The target is an aminopyrimidine aminohydrolase from Stella.

Target sequence: MTAGFSLSAALRFDNHEGWVRATSHRFVQELGSGTLDDRVLRGYLVQDYAFVGTLTSLVGLAIARAPTMAGKRLFAGFAAVLTSDENTYFERCFDSLGVPPADRTAPVLWSESQQFLDLLIAAGEGGYADILSVLLPAEWIYLDWASAEAAKAPVRFEHAEWIHLHAVPAFADFVNAVAREFDAATTLLDDAGRQRVADRFRAMVELEGAFFDATYR

Starting binder: DLISLIIAGEPSVSELADMLKEYLEENGITEKEFFDMFQERVAGMEHQYEYPQRLFNVLDELQRRQ

The predicted pose of the binder on its target:
């Protein structure tokens, strides 16, 4: 009784065009080939790093609102990854790329970055299904493009490690588990609720592509 | 059959995309109809959330060719 009610798969299918625009974007292809311009990478990382706190807070809300201990454990594990002081990638990249301290702690956000934050915050004001409606596409898109680029082995750690972080089996397992949680959480929604989570899902998919576009301005 | 090949991930995404394009044309069905058939086939399987990704890889390949 799950195929006709796999809303995650249905929404992925419905957002097929925006998904491919994001997962086949110039940014990820140049990252994989090792040809991504340092100016583009620097801008991307400065903006992306600004999301980490808000994302972590949203994951905390997912823990709070998960109806089962298994769901709570899933997101507690992800929160541990997000908050680990073993995660040195951003700081090492900032050092390598010459990012000044002010840009690490108080950057001027792009419109697209603000829209990302607004979407995360709005989802956090909703229920468990609302939170997952933005988390799922955000992480699933990253799994998809990183998996597609995983074999290219660019020589710079800034390129290679970002791909690796999102292509490991543990991350694939996480994304699949979030899809299961989303499908379970959405079974009791009425038509309005399903439309709301579909709208959030689409907004996140479109923002992923738009954010990559913005890095080239 | 084609669904079984996509589930197995063989022979390759590019070859599966060729096969899918021909299958859709020969049977006069849409990608959505095929997606629904695929989802019905994998429903309740132990790896239910892994197999749709293999179909999406093939569908994404067809879109990239357009």
């Amino acid at each position: 009784m799950t195929a006709g009610f796999s809303l995650s798969a249905a929404l992925r299918f419905d957002n097929h065009e925006g998904w491919v625009r994001a997962t086949s974007h110039r940014f990820v292809q140049e990252l994989g080939s090792g040809t991504l311009d340092d100016r583009v990478l620097r801008g991307y990382l400065v903006q992306d790093y600004a999301f980490v706190g808000t994302l972590t807070s949203l994951v905390g809300l997912a823990i709070a609102r998960a109806p089962t201990m298994a769901g709570k454990r899933l997101f507690a594990g992800f929160a541990a990854v997000l908050t680990s002081d073993e995660n040195t990638y951003f700081e090492r990249c900032f050092d390598s790329l010459g990012v000044p301290p002010a840009d690490r702690t108080a950057p001027v956000l792009w419109s697209e970055s603000q829209q990302f934050l607004d979407l995360l915050i709005a989802a956090g004001e909703g229920g468990y299904a609302d939170i997952l409606s933005v988390l799922l596409p955000a992480e699933w898109i990253y799994l998809d493009w990183a998996s597609a680029e995983a074999a290219k082995a660019p020589v710079r750690f800034e390129h290679a490690e970002w791909i690796h972080l999102h292509a490991v089996p543990a991350f694939a397992d996480f994304v699949n588990a979030v899809a299961r949680e989303f499908d379970a959480a959405t079974t009791l929604l009425d038509d309005a609720g399903r439309q709301r989570v579909a709208d959030r899902f689409r907004a996140m998919v479109e923002l992923e592509g738009a954010f990559f576009d913005a890095t080239y301005r | 059959d084609l669904i079984s090949l996509i589930i197995a991930g063989e022979p390759s995404v590019s070859e599966l995309a060729d096969m899918l394009k021909e299958y859709l044309e020969e049977n006069g069905i849409t990608e959505k109809e095929f997606f629904d058939m695929f989802q019905e086939r994998v429903a309740g399987m132990e790896h239910q959330y892994e197999y749709p990704q293999r179909l999406f890889n093939v569908l994404d390949e067809l879109q990239r060719r357009q």

Every structure and outcome here is computed, with no laboratory measurement behind it.

## Design 1

Together, p.Phe35Tyr and p.Glu40Tyr would impair recognition of the target. True?

True, predicted recognition suffers. In the binder's third helix, Phe35 packs against target Ala9, Ala10 and Phe13, whereas tyrosine keeps only Phe13. Position 40 makes no steady contact either way, and binder Tyr49 and Gln53 lose some of theirs. Neither substitution can be blamed separately.

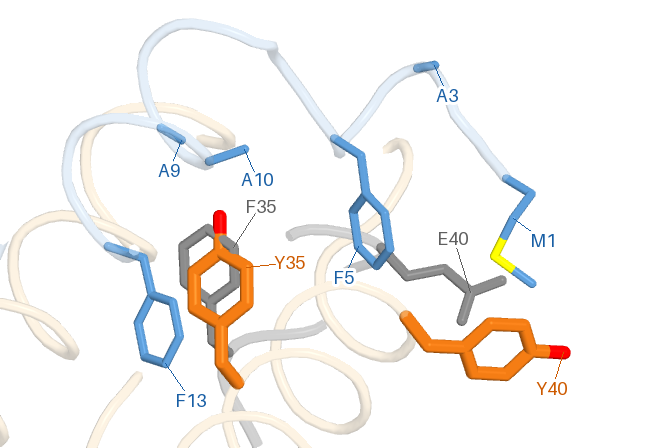
Substitutions p.Phe35Tyr and p.Glu40Tyr, with old side chains gray, new ones orange, and target residues, including Ala9, Ala10 and Phe13, blue. Only one of the repeated predictions is pictured each time, with dashes for its possible hydrogen bonds; some don't hold up in repeat predictions, and the text doesn't count them.

## Design 2

Does p.Gln39Met disrupt the binder's association with the target?

No, predicted association improves. Gln39, in the third helix, only grazes target Ser6 and Ala9. Methionine packs against Ala9, whose methyl group plausibly suits a flexible, nonpolar neighbor. This design becomes the running best.

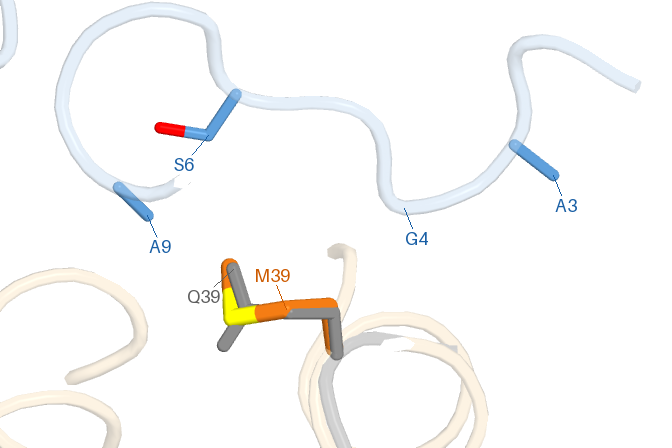
Substitution p.Gln39Met with target Ser6 and Ala9.

## Design 3

With p.Lys32Met and p.Phe35Ser, how would the binder fare against the running best?

Likely far worse. Lys32 and Phe35 both rest against target Phe13, but the altered binder cannot be placed with confidence, so its contacts are unknown. Losing the aromatic ring at 35 is a plausible cause, though the pairing prevents a firm attribution.

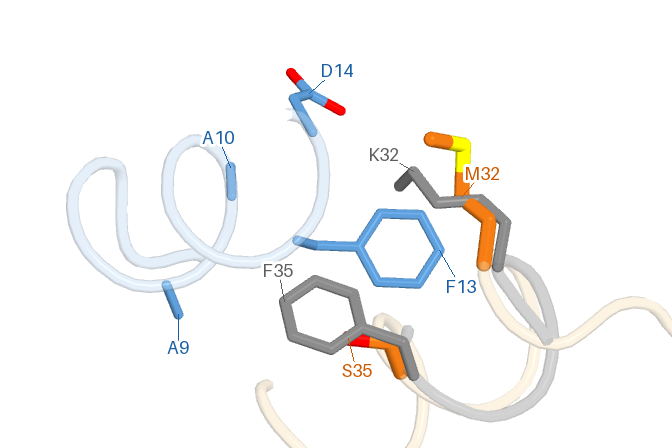
Substitutions p.Lys32Met and p.Phe35Ser with target Ala9, Ala10 and Phe13.

## Design 4

Combining p.Met39Phe and p.Gln63His would impair recognition. True?

True, and the predicted loss is large. Phe39 trades target Ala9 for Gly4, Phe5 and Ser6. In the binder's fourth helix, Gln63 hydrogen-bonds to target His16 and packs against His16, Glu17 and Val20; histidine retains only the His16 packing. Either change could be responsible.

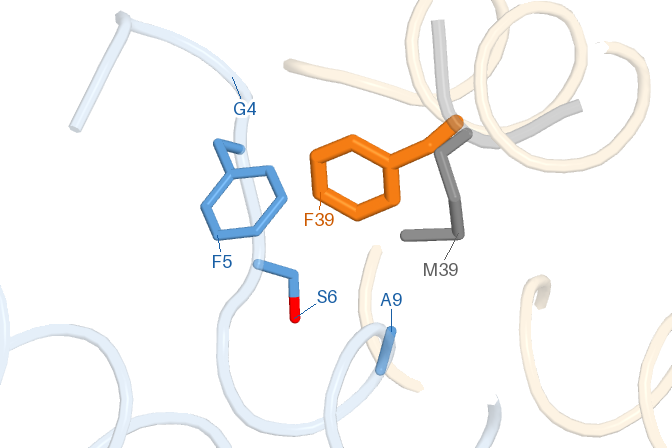
Substitution p.Met39Phe with target Gly4, Phe5, Ser6 and Ala9.

## Design 5

Does p.Gln63Leu disrupt association?

No, the prediction improves. Leucine gives up the hydrogen bond to target His16 but still packs against His16, Glu17 and Val20. Nonpolar coverage of this patch seems to matter more than that bond. The substitution joins Met39 in the running best.

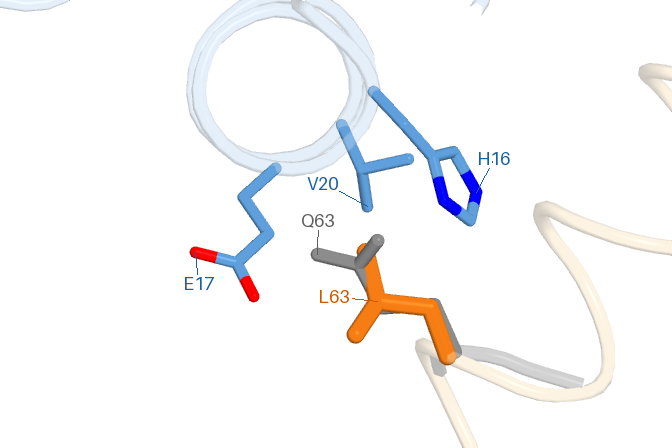
Substitution p.Gln63Leu with target His16, Glu17 and Val20.

## Design 6

Were the binder to carry p.Leu59Ala, how would it fare?

Likely far worse than the running best. Leu59, in the fourth helix, packs against target Phe13 and has a backbone hydrogen bond with His16. Alanine merely brushes His16, suggesting that leucine's reach is needed to cover the Phe13 ring.

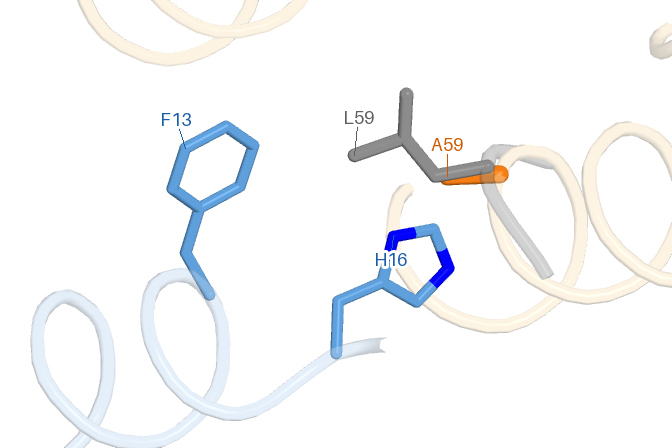
Substitution p.Leu59Ala with target Phe13 and His16.

## Design 7

The pair p.Lys32Tyr and p.Gln53Lys would impair recognition. True?

True, predicted recognition falls sharply. Tyr32 meets target Phe13, as lysine does. In the fourth helix, Gln53 hydrogen-bonds to target Trp140, while lysine packs against it and bonds to Asn176 instead. That rearrangement may be costly, but so may the bulk at 32.

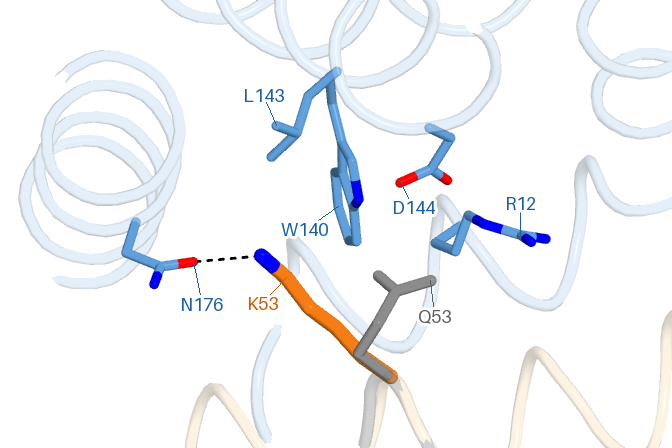
Substitution p.Gln53Lys with target Trp140 and Asn176.

## Design 8

Does p.Phe35Tyr alone disrupt association?

No, predicted association is about the same. Tyrosine keeps the packing on target Ala9 and Phe13 and replaces packing on Ala10 with hydrogen bonds to the Ala9 and Ala10 backbone. Binder Met39 loses its Ala9 contact, so gains and losses may cancel. Phe35 stays.

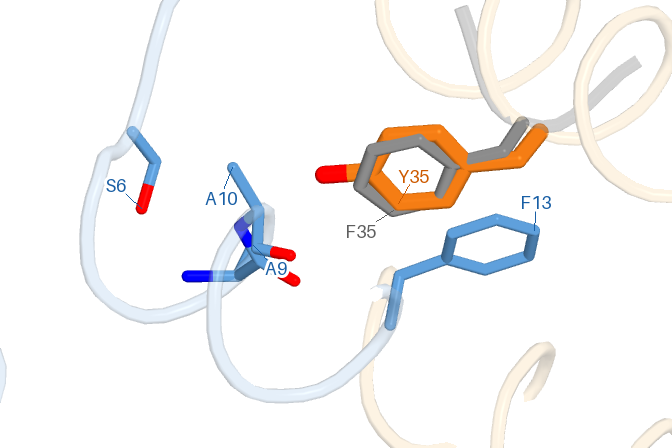
Substitution p.Phe35Tyr with target Ala9, Ala10 and Phe13.

## Design 9

How would a binder with p.Lys32Leu compare with the running best?

It would likely do worse. Both side chains lie against target Phe13, so the contacts do not explain the decline. A more hydrophobic residue beside an aromatic ring is no guarantee of a gain.

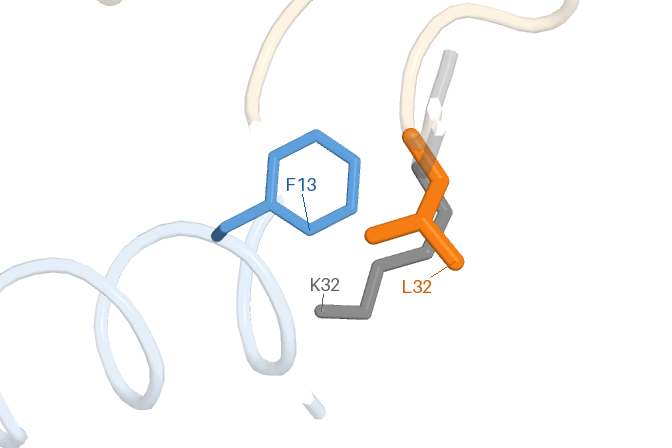
Substitution p.Lys32Leu with target Phe13.

## Design 10

Introducing p.Glu31Gln and p.Pro52Gln would impair recognition. True?

Not true; predicted recognition improves. Position 31, in the third helix, sheds its charge and stays against target Phe13. Pro52 has no steady contact, and glutamine only skims target Ser6 and Ala9. Binder Gln48 gains a hydrogen bond to the target's Gly4 backbone, and binder Tyr49 gains packing on Asn176. Removing proline may relax the fourth helix, though neither substitution is tested alone. Both enter the running best.

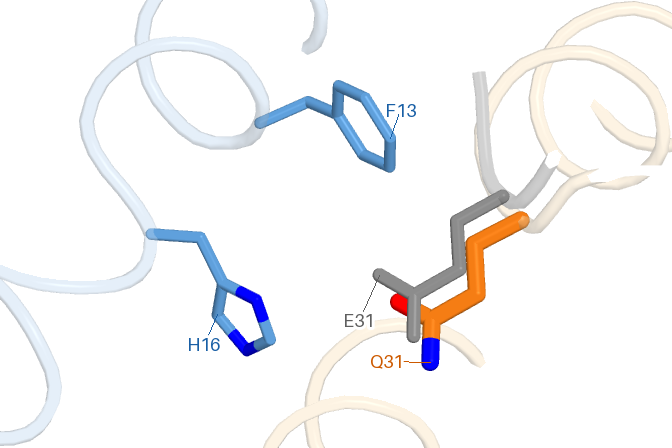
Substitution p.Glu31Gln with target Phe13 and His16.

## Design 11

Does p.Phe56His disrupt association?

No, the prediction hardly moves. Phe56, in the fourth helix, sits against target Ala9, Arg12, Phe13 and Trp140. Histidine keeps all but Phe13, so a smaller, polar ring apparently suffices. Binder Asp60 gains a backbone hydrogen bond with target His16, while binder Tyr49 loses Asn176. Phe56 is retained.

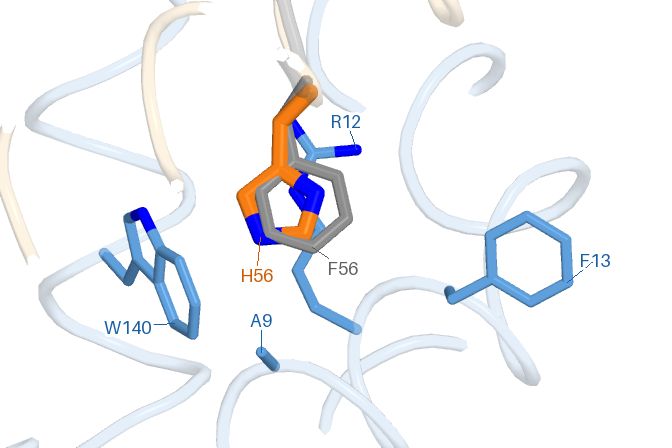
Substitution p.Phe56His with target Ala9, Arg12, Phe13 and Trp140.

## Design 12

Carrying p.Lys32Arg and p.Tyr49Gln, how would the binder fare?

Likely on par with the running best. Arginine keeps target Phe13 and adds a salt bridge to Asp14. Tyr49, in the fourth helix, packs against target Asn176, Ala179, Arg180 and Asp183, hydrogen-bonding to the last. Glutamine contacts only Arg180 and Asn176, but hydrogen-bonds to both, the latter through its backbone. New polar contacts may offset lost packing. Neither substitution is kept.

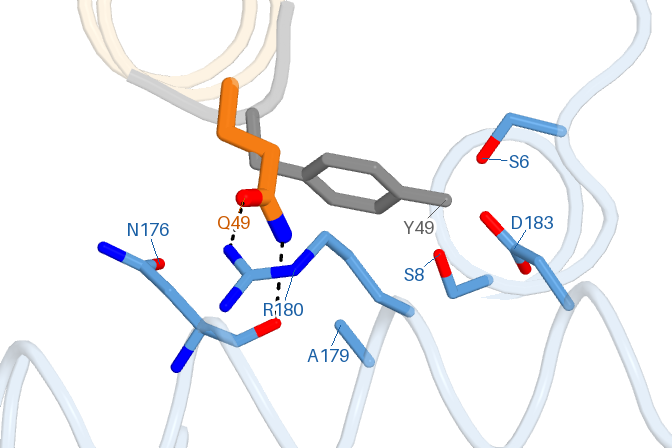
Substitution p.Tyr49Gln with target Asn176, Ala179, Arg180 and Asp183.

## Design 13

Together, p.Phe35Asn and p.Leu59Ala would impair recognition. True?

True, predicted recognition is much poorer. Asn35 keeps target Phe13 but loses Ala9 and Ala10; Ala59 loses Phe13, retaining the backbone bond with His16. Binder Met39 and Leu55 now touch Phe13, while Lys32 leaves it and Gln48 loses its bond to target Gly4. Since p.Leu59Ala is already damaging alone in an earlier design, asparagine's share is unclear.

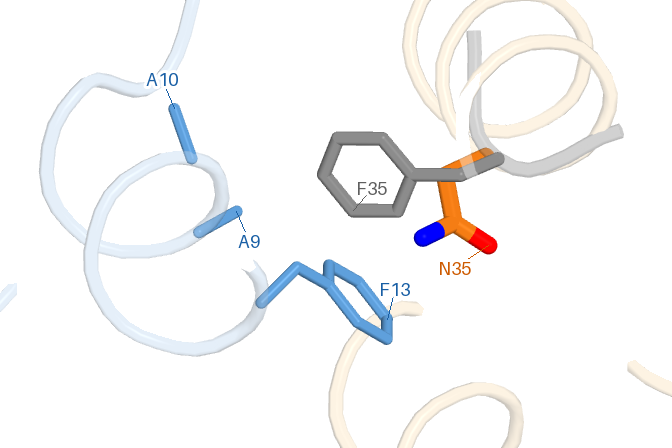
Substitution p.Phe35Asn with target Ala9, Ala10 and Phe13.

## Design 14

Does p.Lys32Ala disrupt association?

No, predicted association holds steady. Even alanine reaches target Phe13, and binder Asp60 gains a backbone hydrogen bond with target His16. Lysine's length and charge appear dispensable, which leaves leucine's poorer showing unexplained. Lys32 remains.

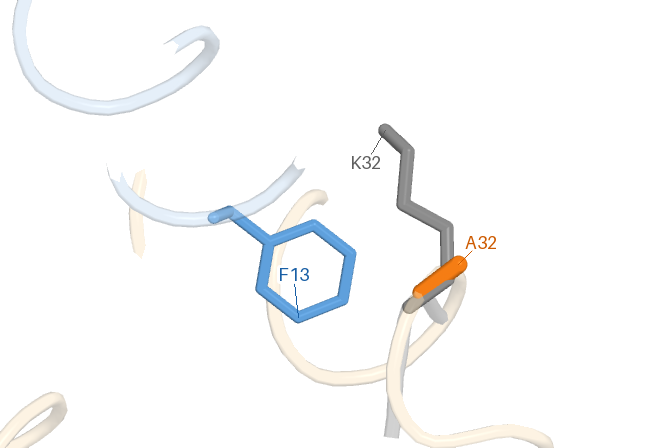
Substitution p.Lys32Ala with target Phe13.

## Design 15

Were the binder to carry p.Glu50Arg, how would it fare?

Likely level with the running best. Glu50, in the fourth helix, scarcely reaches target Asn176, and arginine makes no steady contact. Charge reversal probably matters little this far toward the edge. The substitution is not kept.

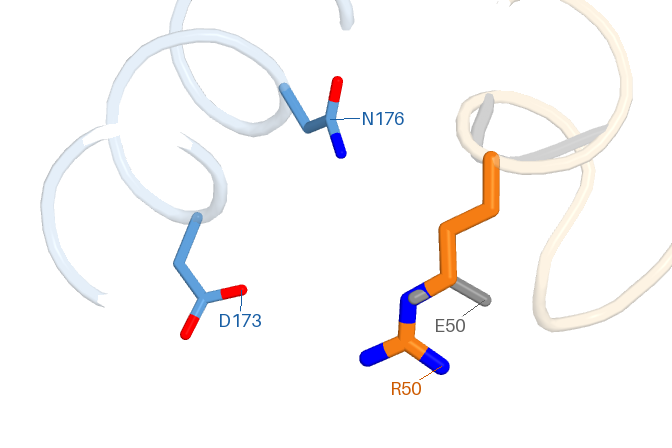
Substitution p.Glu50Arg with target Asp173 and Asn176.

## What the predictions favor

Design 10 is the overall best, carrying p.Glu31Gln, p.Gln39Met, p.Pro52Gln and p.Gln63Leu. It is predicted to do far better than the starting binder, with a confidently modelled interface.

Final binder: DLISLIIAGEPSVSELADMLKEYLEENGITQKEFFDMFMERVAGMEHQYEYQQRLFNVLDELLRRQ

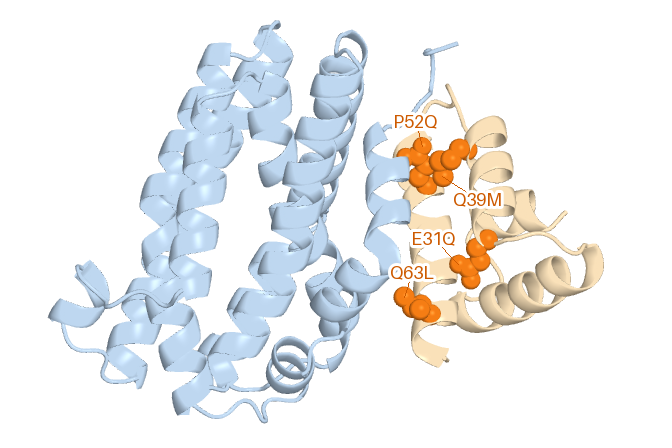
The final complex, with the target pale blue, the binder pale orange and side chains that differ from the start as orange spheres.

The predictions favor enclosing target Phe13, which binder positions 31, 32, 35, 56 and 59 all touch. Leucine at 59 has the clearest support. Rings suit 35 (phenylalanine or tyrosine) and 56 (phenylalanine or histidine), while 32 accepts lysine or alanine. Leucine suits 63, against target His16, Glu17 and Val20. Methionine helps at 39, although its contact with target Ala9 is not steady in the final model, and glutamines at 31 and 52 help as a pair.

Polar contacts complete the modelled interface: binder Gln48 with the target's Gly4 backbone, Tyr49 with target Asp183, Gln53 with target Trp140 and Asp144, and Asp60 with target Arg12 and His16, despite the like charge of nearby Asp144. None is tested in isolation.

The predictions argue against alanine at 59 and leucine at 32. Serine or asparagine at 35, methionine or tyrosine at 32, phenylalanine at 39, tyrosine at 40, lysine at 53 and histidine at 63 also warrant caution, though each fares poorly only as part of a pair.